Mutating a nanobody against a PAAR domain-containing protein

The nanobody covers a surface made mostly of loops on its target, a PAAR domain-containing protein from Enterobacterales. Prolines, glycines and alanines make up much of this patch, alongside a phenylalanine, a strand tyrosine and an arginine near the N-terminus. All structures and outcomes here are computed predictions, and no binding has been measured.

Target sequence: MRPIICQNDKTSTGGKVLQGSPTMKINGKPVALVGMQATCNACKKGIGTLVSAGPCLGKVDGVYVILAGDYVACGCPPFSNVVIPGQHIGTIE

Starting nanobody: QLQLVESGGGLVQAGGSMRLSCAASRNIDNLAMGWHRQAPGKQRELVAKIFDDDTEYADSVKGRFTISRDNTKNTVYLQMNSLKVEDTAVYYCAALDYDRYRSYWGQGTQVTVSS

Here is the predicted structure of the unmutated complex.
């Protein structure tokens, strides 16, 4: 079970998720989707897009949700900027 | 902690084949695994990734490289066929750990393709 990532959740390089779904929320926080933006404090680019580490079963408006352990395609090597969940109620296998 | 150790690199002629191995210090069943490479003066790039049985490849290696895993040996492989000089790089094994929200990296193994 992997927690769903929401807007304002943190990343392992000190960044945060900037965007979330306008239609789905968990505890008032918009759910993050593949392709949305997150920041990075460890590279010159400082920002990138959320990328799924692998397929998941959850979609919102035809787009896969971002789960804990997915990453940000910023200026760091891929896999380096990992998203950290801010909640553990909403999860997907 | 997770330790990753790459092996199998070396010198190979263009058109040749080589297999890289990545031995993990513990069970890798629930990890996403990837092979990355970094050529001199270039940024590290993801070459192939595997999550369960789902694989994905960089366009530059599709049809030539195959990632696989043997969970009974805690090992990930990269089979590299039809090697080109531009495949010359240090190859790194990496894992995404969903429980600790971080990545782990091997030390890298040099692959040099001669014309």
């Amino acid at each position: 079970m992997r927690p769903i990532i929401c807007q304002n959740d943190k990343t392992s390089t000190g960044g945060k998720v900037l965007q979330g779904s306008p239609t789905m929320k968990i505890n008032g926080k918009p759910v993050a989707l593949v392709g949305m933006q997150a920041t990075c404090n460890a590279c010159k680019k400082g920002i990138g897009t959320l990328v799924s580490a692998g397929p998941c079963l959850g979609k919102v408006d035809g787009v896969y949700v971002i789960l804990a352990g997915d990453y940000v395609a910023c200026g760091c090597p891929p896999f380096s900027n990992v998203v950290i969940p801010g909640q553990h109620i909403g999860t997907i296998e | 902690q997770l330790q990753l150790v790459e092996s199998g690199g070396g010198l190979v002629q263009a058109g040749g084949s080589m297999r890289l191995s990545c031995a993990a210090s513990r069970n890798i069943d629930n990890l996403a695994m990837g092979w990355h490479r970094q050529a001199p003066g270039k940024q590290r790039e993801l070459v192939a990734k595997i999550f369960d049985d789902d694989t994905e490849y960089a366009d530059s290696v599709k049809g030539r490289f195959t990632i696989s895993r043997d969970n009974t040996k805690n090992t990930v492989y990269l089979q590299m066929n039809s090697l080109k000089v531009e495949d010359t790089a240090v190859y790194y094994c990496a894992a995404l750990d969903y429980d600790r929200y971080r990545s782990y990296w091997g030390q890298g193994t040099q692959v040099t393709v001669s014309s």

Numbering is sequential along each chain and follows no antibody scheme. Residues belong to the binder unless assigned to the target, and the parent sequence is the best design so far.

At the start, framework residues H36, R44, L46 and W105 cradle the target loop P77–F79. K49 of CDR2 and A94, L96 and S103 of CDR3 also gather around target F79.

Round 1. K49Y replaces a lysine that hydrogen-bonds to the backbone of target S52 and lies against target F79. This mutation tends to worsen predicted binding and is dropped. The variant has no reliable pose, perhaps because a rigid ring cannot reproduce the lysine's flexible reach to the backbone.

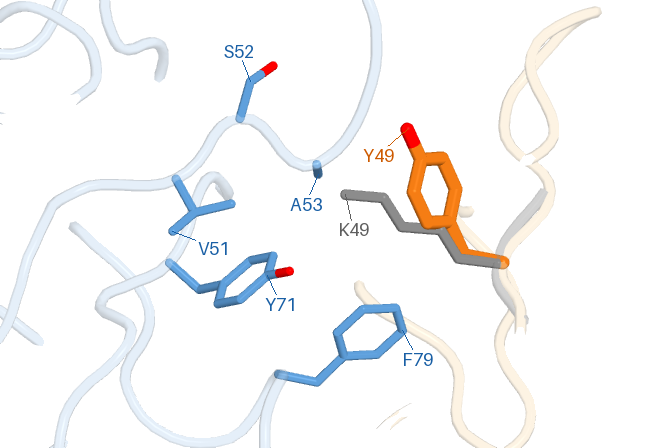
K49Y is overlaid near target S52, Y71 and F79, with the old side chain gray, the new one orange and target residues blue. The close-ups each come from a single predicted structure, whose polar contacts are dashed; a bond that most other predictions lack is treated as absent in the text.

Round 2. F51Y/Y98Q alters a CDR2 ring resting on target G54 and P55 and a CDR3 ring resting on target R2 and G69. The variant is predicted to bind about as strongly as the parent sequence, which is retained. Y51 touches only target G54, while Q98 keeps both partners, suggesting that position 98 need not be aromatic.

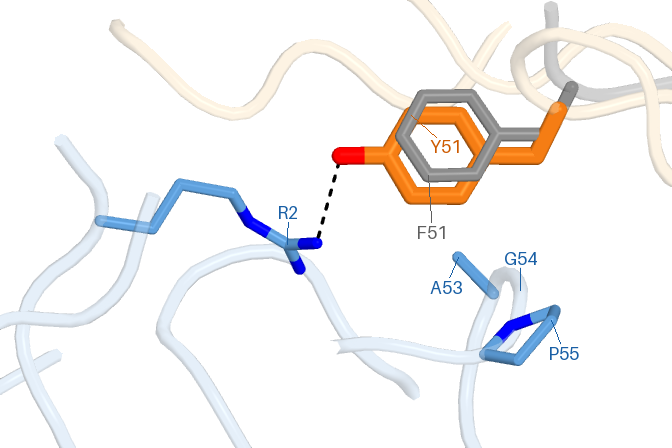
F51Y is shown with target R2, G54 and P55.

Round 3. Y101F removes the hydroxyl from a CDR3 tyrosine lying against target A68, I84 and P85. After this mutation, the binder is expected to bind as before, and the parent sequence stays. F101 keeps the same neighbors, so the ring probably supplies the packing.

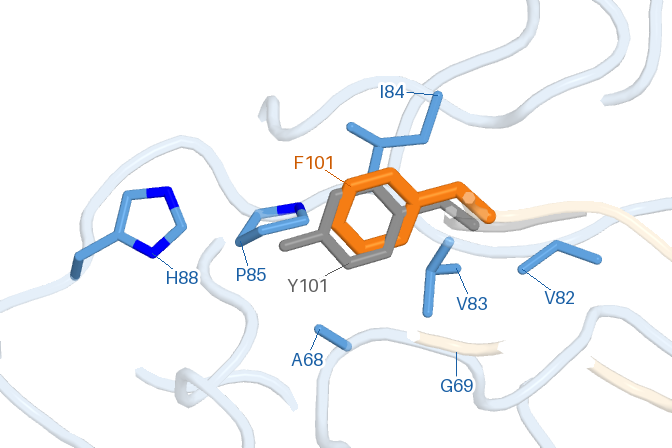
Y101F is shown with target A68, I84, P85 and H88.

Round 4. D54 in CDR2 touches target P55, and L96 touches target Y71 and F79. Consider D54S/L96I, which tends to improve predicted binding and gives the new parent sequence. S54 still meets target P55, and I96 meets target G69, F79 and V82, although S103 loses its packing against target F79. Isoleucine's earlier branch may suit this nonpolar patch, but removing the aspartate's charge could also contribute.

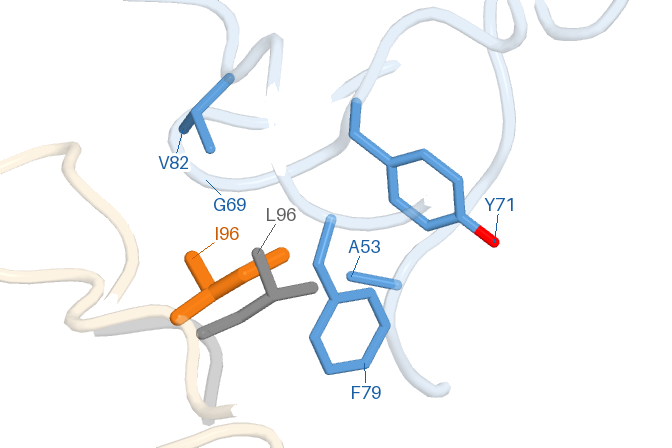
L96I is shown with target G69, Y71, F79 and V82.

Round 5. I96V/Y101N shortens the isoleucine on target G69, F79 and V82 and replaces the tyrosine on target A68, I84 and P85, which in this parent also hydrogen-bonds to target H88. The variant is predicted to bind far less strongly than the parent sequence and is discarded. No dependable pose emerges. Both mutations remove nonpolar surface, a plausible cause, but their effects cannot be separated.

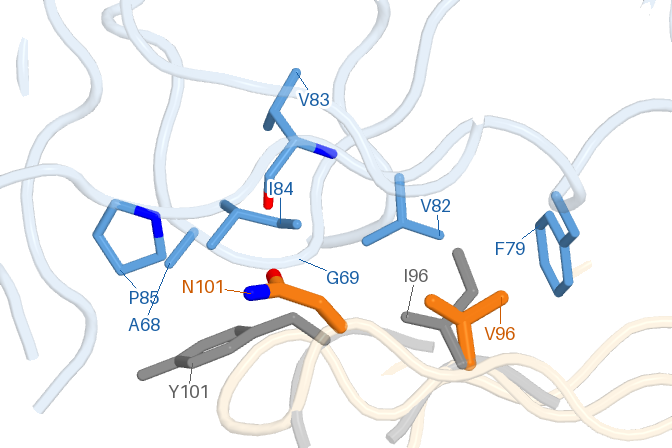
I96V/Y101N is overlaid near target A68, F79, V82, I84 and P85.

Round 6. F51M exchanges the ring on target G54 and P55 for a flexible chain. After this mutation, the binder is expected to bind much more loosely, so F51 stays. The variant cannot be placed with confidence. Glycine and proline may offer a surface best covered by a flat ring.

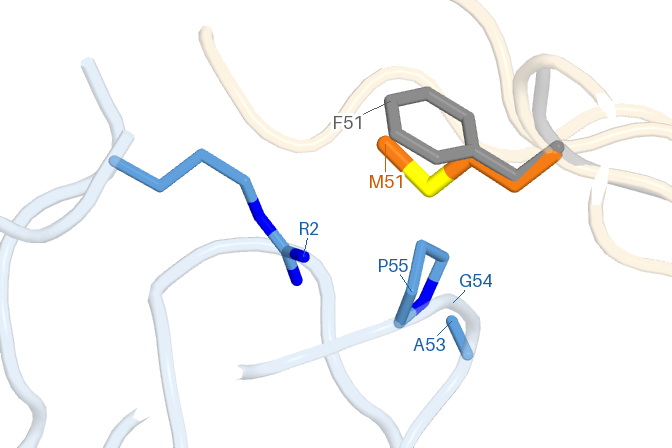
F51M is overlaid near target R2, G54 and P55.

Round 7. L31 in CDR1 has no consistent target contact, while Y101 meets target A68, I84, P85 and H88. Consider L31Y/Y101F, which tends to worsen predicted binding greatly and is not kept. Its pose is uncertain. Because Y101F was neutral earlier, suspicion falls on the bulkier Y31, although the hydroxyl's bond to target H88 may matter in this parent.

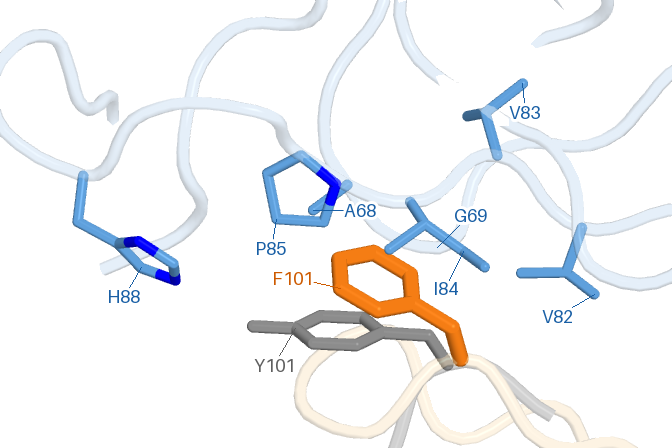
Y101F is overlaid near target A68, I84, P85 and H88.

Round 8. S54R/Y98F changes the serine on target P55 and the tyrosine now on target R2, A53 and G69. The variant is predicted to bind more strongly than the parent sequence and replaces it. Both new residues keep the same partners, so the contacts do not explain the gain or show which mutation supplies it.

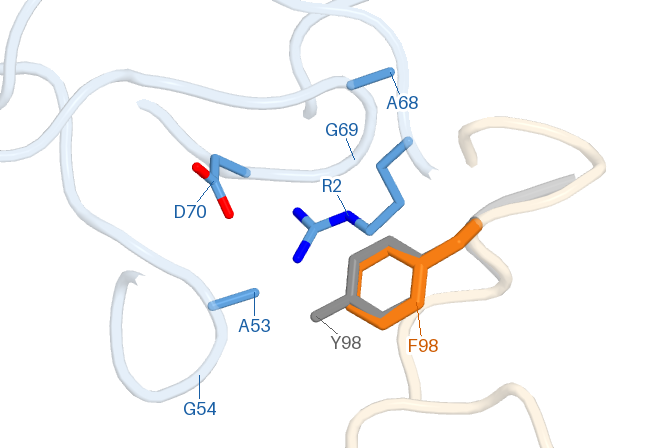
Y98F is shown with target R2, A53 and G69.

Round 9. F98M replaces the ring against target R2, A53 and G69. After this mutation, the binder is expected to bind tighter, and it becomes the parent sequence. M98 retains target R2 and G69, while K49 gains a hydrogen bond to target Y71 and F51 reaches target R2. A pliable methionine may let these other residues settle closer.

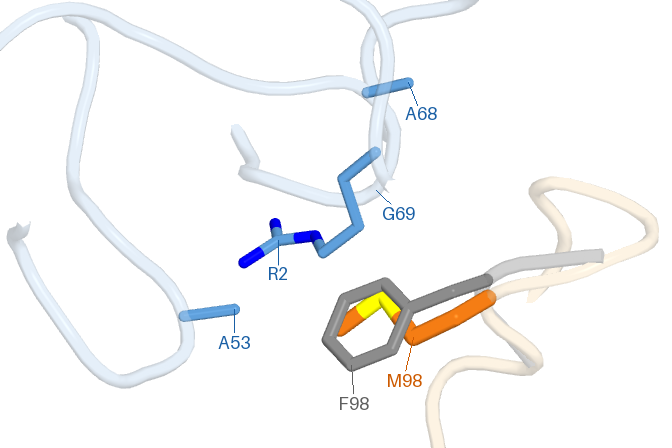
F98M is shown with target R2, A53 and G69.

Round 10. F51 now rests on target R2, G54 and P55. Consider F51I, which tends to worsen predicted binding sharply and is dropped. The binder adopts another pose, with I51 against target P78. As with methionine, hydrophobicity alone seems a poor substitute for an aromatic face.

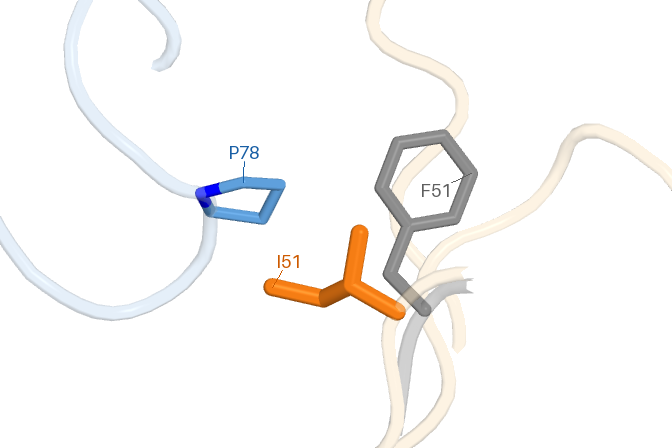
F51I is shown in an overlay with target P78.

Round 11. Y101M removes the ring covering target A68, I84 and P85. The variant is predicted to bind far less strongly than the parent sequence, which stands. In an altered pose, M101 meets target K45, T49 and A73, suggesting that the ring helps hold CDR3 on its original patch.

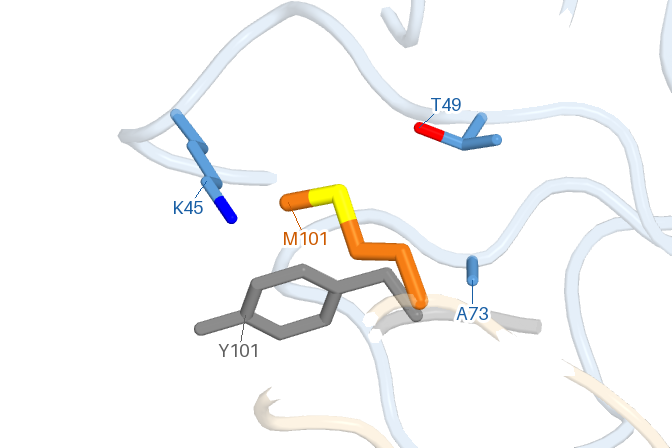
Y101M is shown in an overlay with target K45, T49 and A73.

Round 12. D52S/Y101R replaces a CDR2 aspartate near the like-charged target E93, along with the tyrosine on target A68, I84 and P85. After these mutations, the binder is expected to bind much more loosely, and neither is kept. The pose changes, leaving S52 without a steady partner and R101 against target T49 and A73, close to the positive target K45. Any relief of repulsion at position 52 is probably outweighed by losing the ring.

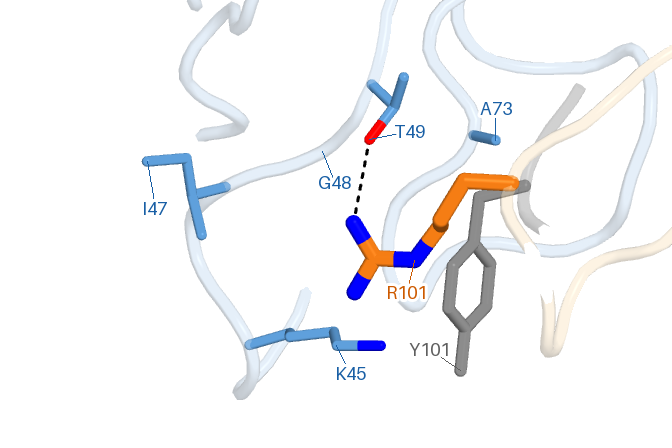
Y101R is shown in an overlay with target K45, T49 and A73.

Round 13. M33 in CDR1 only grazes target F79. Consider M33Y, which tends to worsen predicted binding greatly and is set aside. Y33 also grazes target F79, but the binder sits differently. That faint contact explains little, though the larger ring may not fit the original arrangement.

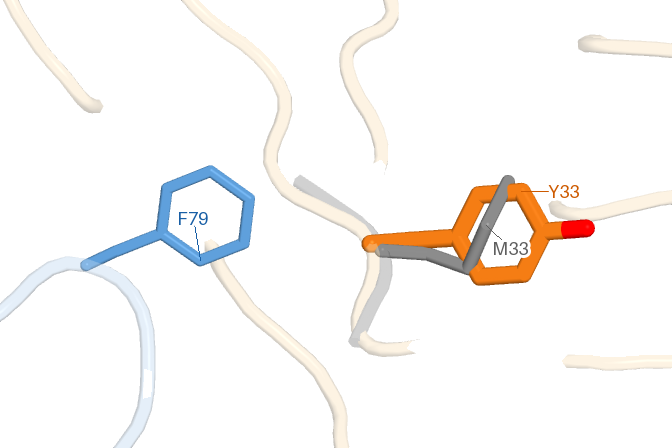
M33Y is shown in an overlay with target F79.

Round 14. K49R/I96L alters the lysine that bonds to target S52 and Y71 and touches target F79, and the isoleucine on target G69, Y71, F79 and V82. The variant is predicted to bind far less strongly than the parent sequence and is dropped. It has no trustworthy pose. Since the starting design accommodates L96, arginine's broader head is the likelier problem, but it is not tested alone.

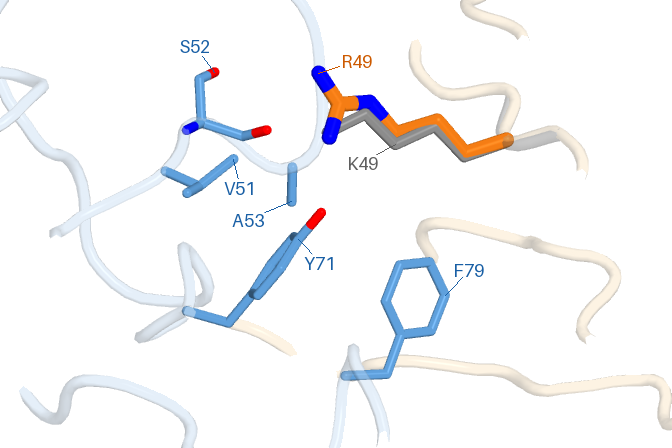
K49R is overlaid near target S52, Y71 and F79.

Round 15. Y101R, now alone, replaces the ring on target A68, I84 and P85. After this mutation, the binder is expected to bind much more loosely, so Y101 remains. The pose shifts, putting R101 against target T49 and near the like charge of target K45. This mutation suffices for a large loss without D52S, probably because a charged chain suits the original nonpolar patch poorly.

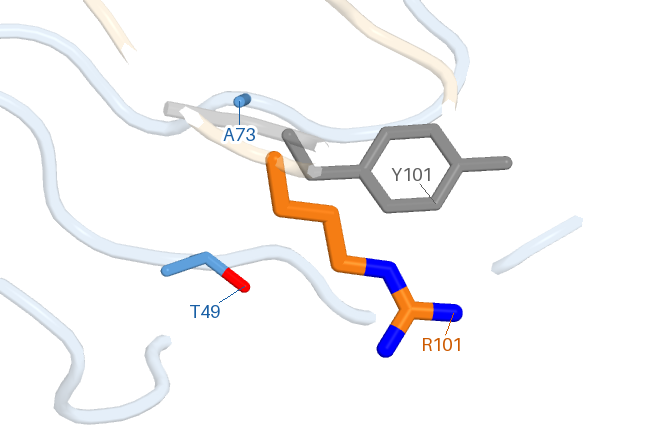
Y101R is shown in an overlay with target T49 and A73.

Round 16. F51 covers target R2, G54 and P55, while A94 now just brushes target F79. Consider F51M/A94T, which tends to worsen predicted binding severely and is discarded. M51 meets target P78, T94 presses against target F79, and D52 no longer lies near target E93. Round 6 points to the lost ring as a likely cause, leaving the threonine's effect unknown.

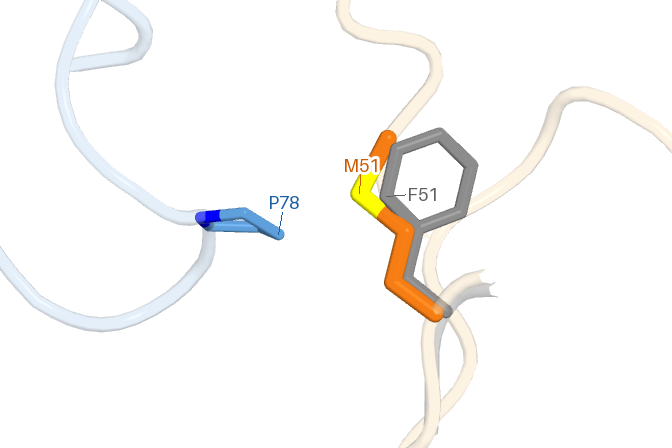
F51M is shown in an overlay with target P78.

Round 17. G34E adds an acidic side chain at a CDR1 glycine that scarcely reaches target F79. The variant is predicted to bind far less strongly than the parent sequence and is not kept. No reliable pose is found. Glutamate may crowd target F79 or bury a charge beside it.

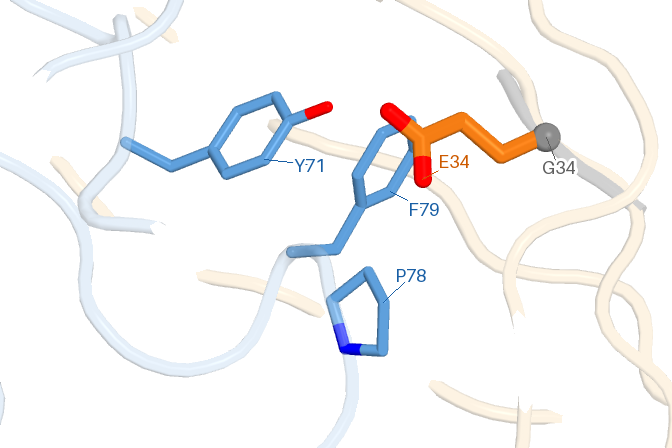
G34E is overlaid near target Y71, P78 and F79.

The best design is the parent sequence from round 9, which carries D54R/L96I/Y98M relative to the start. It is predicted to bind far better than the starting nanobody, and its interface is modelled with confidence.

Final nanobody: QLQLVESGGGLVQAGGSMRLSCAASRNIDNLAMGWHRQAPGKQRELVAKIFDDRTEYADSVKGRFTISRDNTKNTVYLQMNSLKVEDTAVYYCAAIDMDRYRSYWGQGTQVTVSS

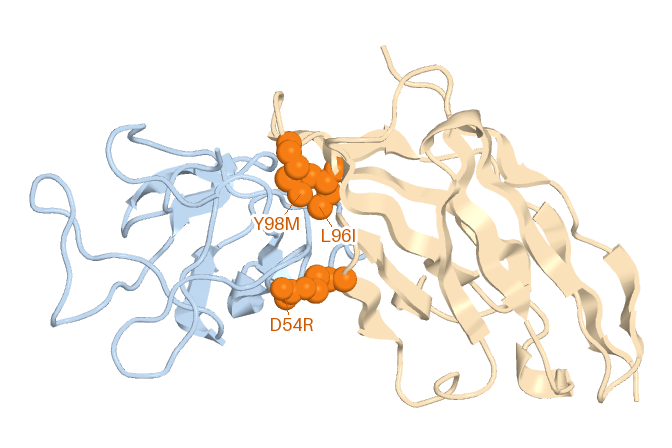
The final complex shows the target in pale blue and the binder in pale orange, with side chains that differ from the start as orange spheres.

The predictions favor a binder that encloses target P77–F79 with H36, R44, L46 and W105, while S103 hydrogen-bonds to the backbone of target F79. They favor lysine at 49, bonding to target S52 and Y71, and aromatic rings at 51, over target G54 and P55, and at 101, over target A68, I84 and P85. Position 98, beside target R2 and G69, does better with flexible methionine than with phenylalanine. Isoleucine at 96 and arginine at 54 belong to the favored combination, though each arrives with a second mutation.

The predictions argue against replacing the rings at 51 and 101 with nonaromatic chains, and against tyrosine at 33 or 49 and glutamate at 34, all close to target F79. Tyrosine at 31 and arginine at 49 also look unfavorable, on the weaker evidence of paired mutations.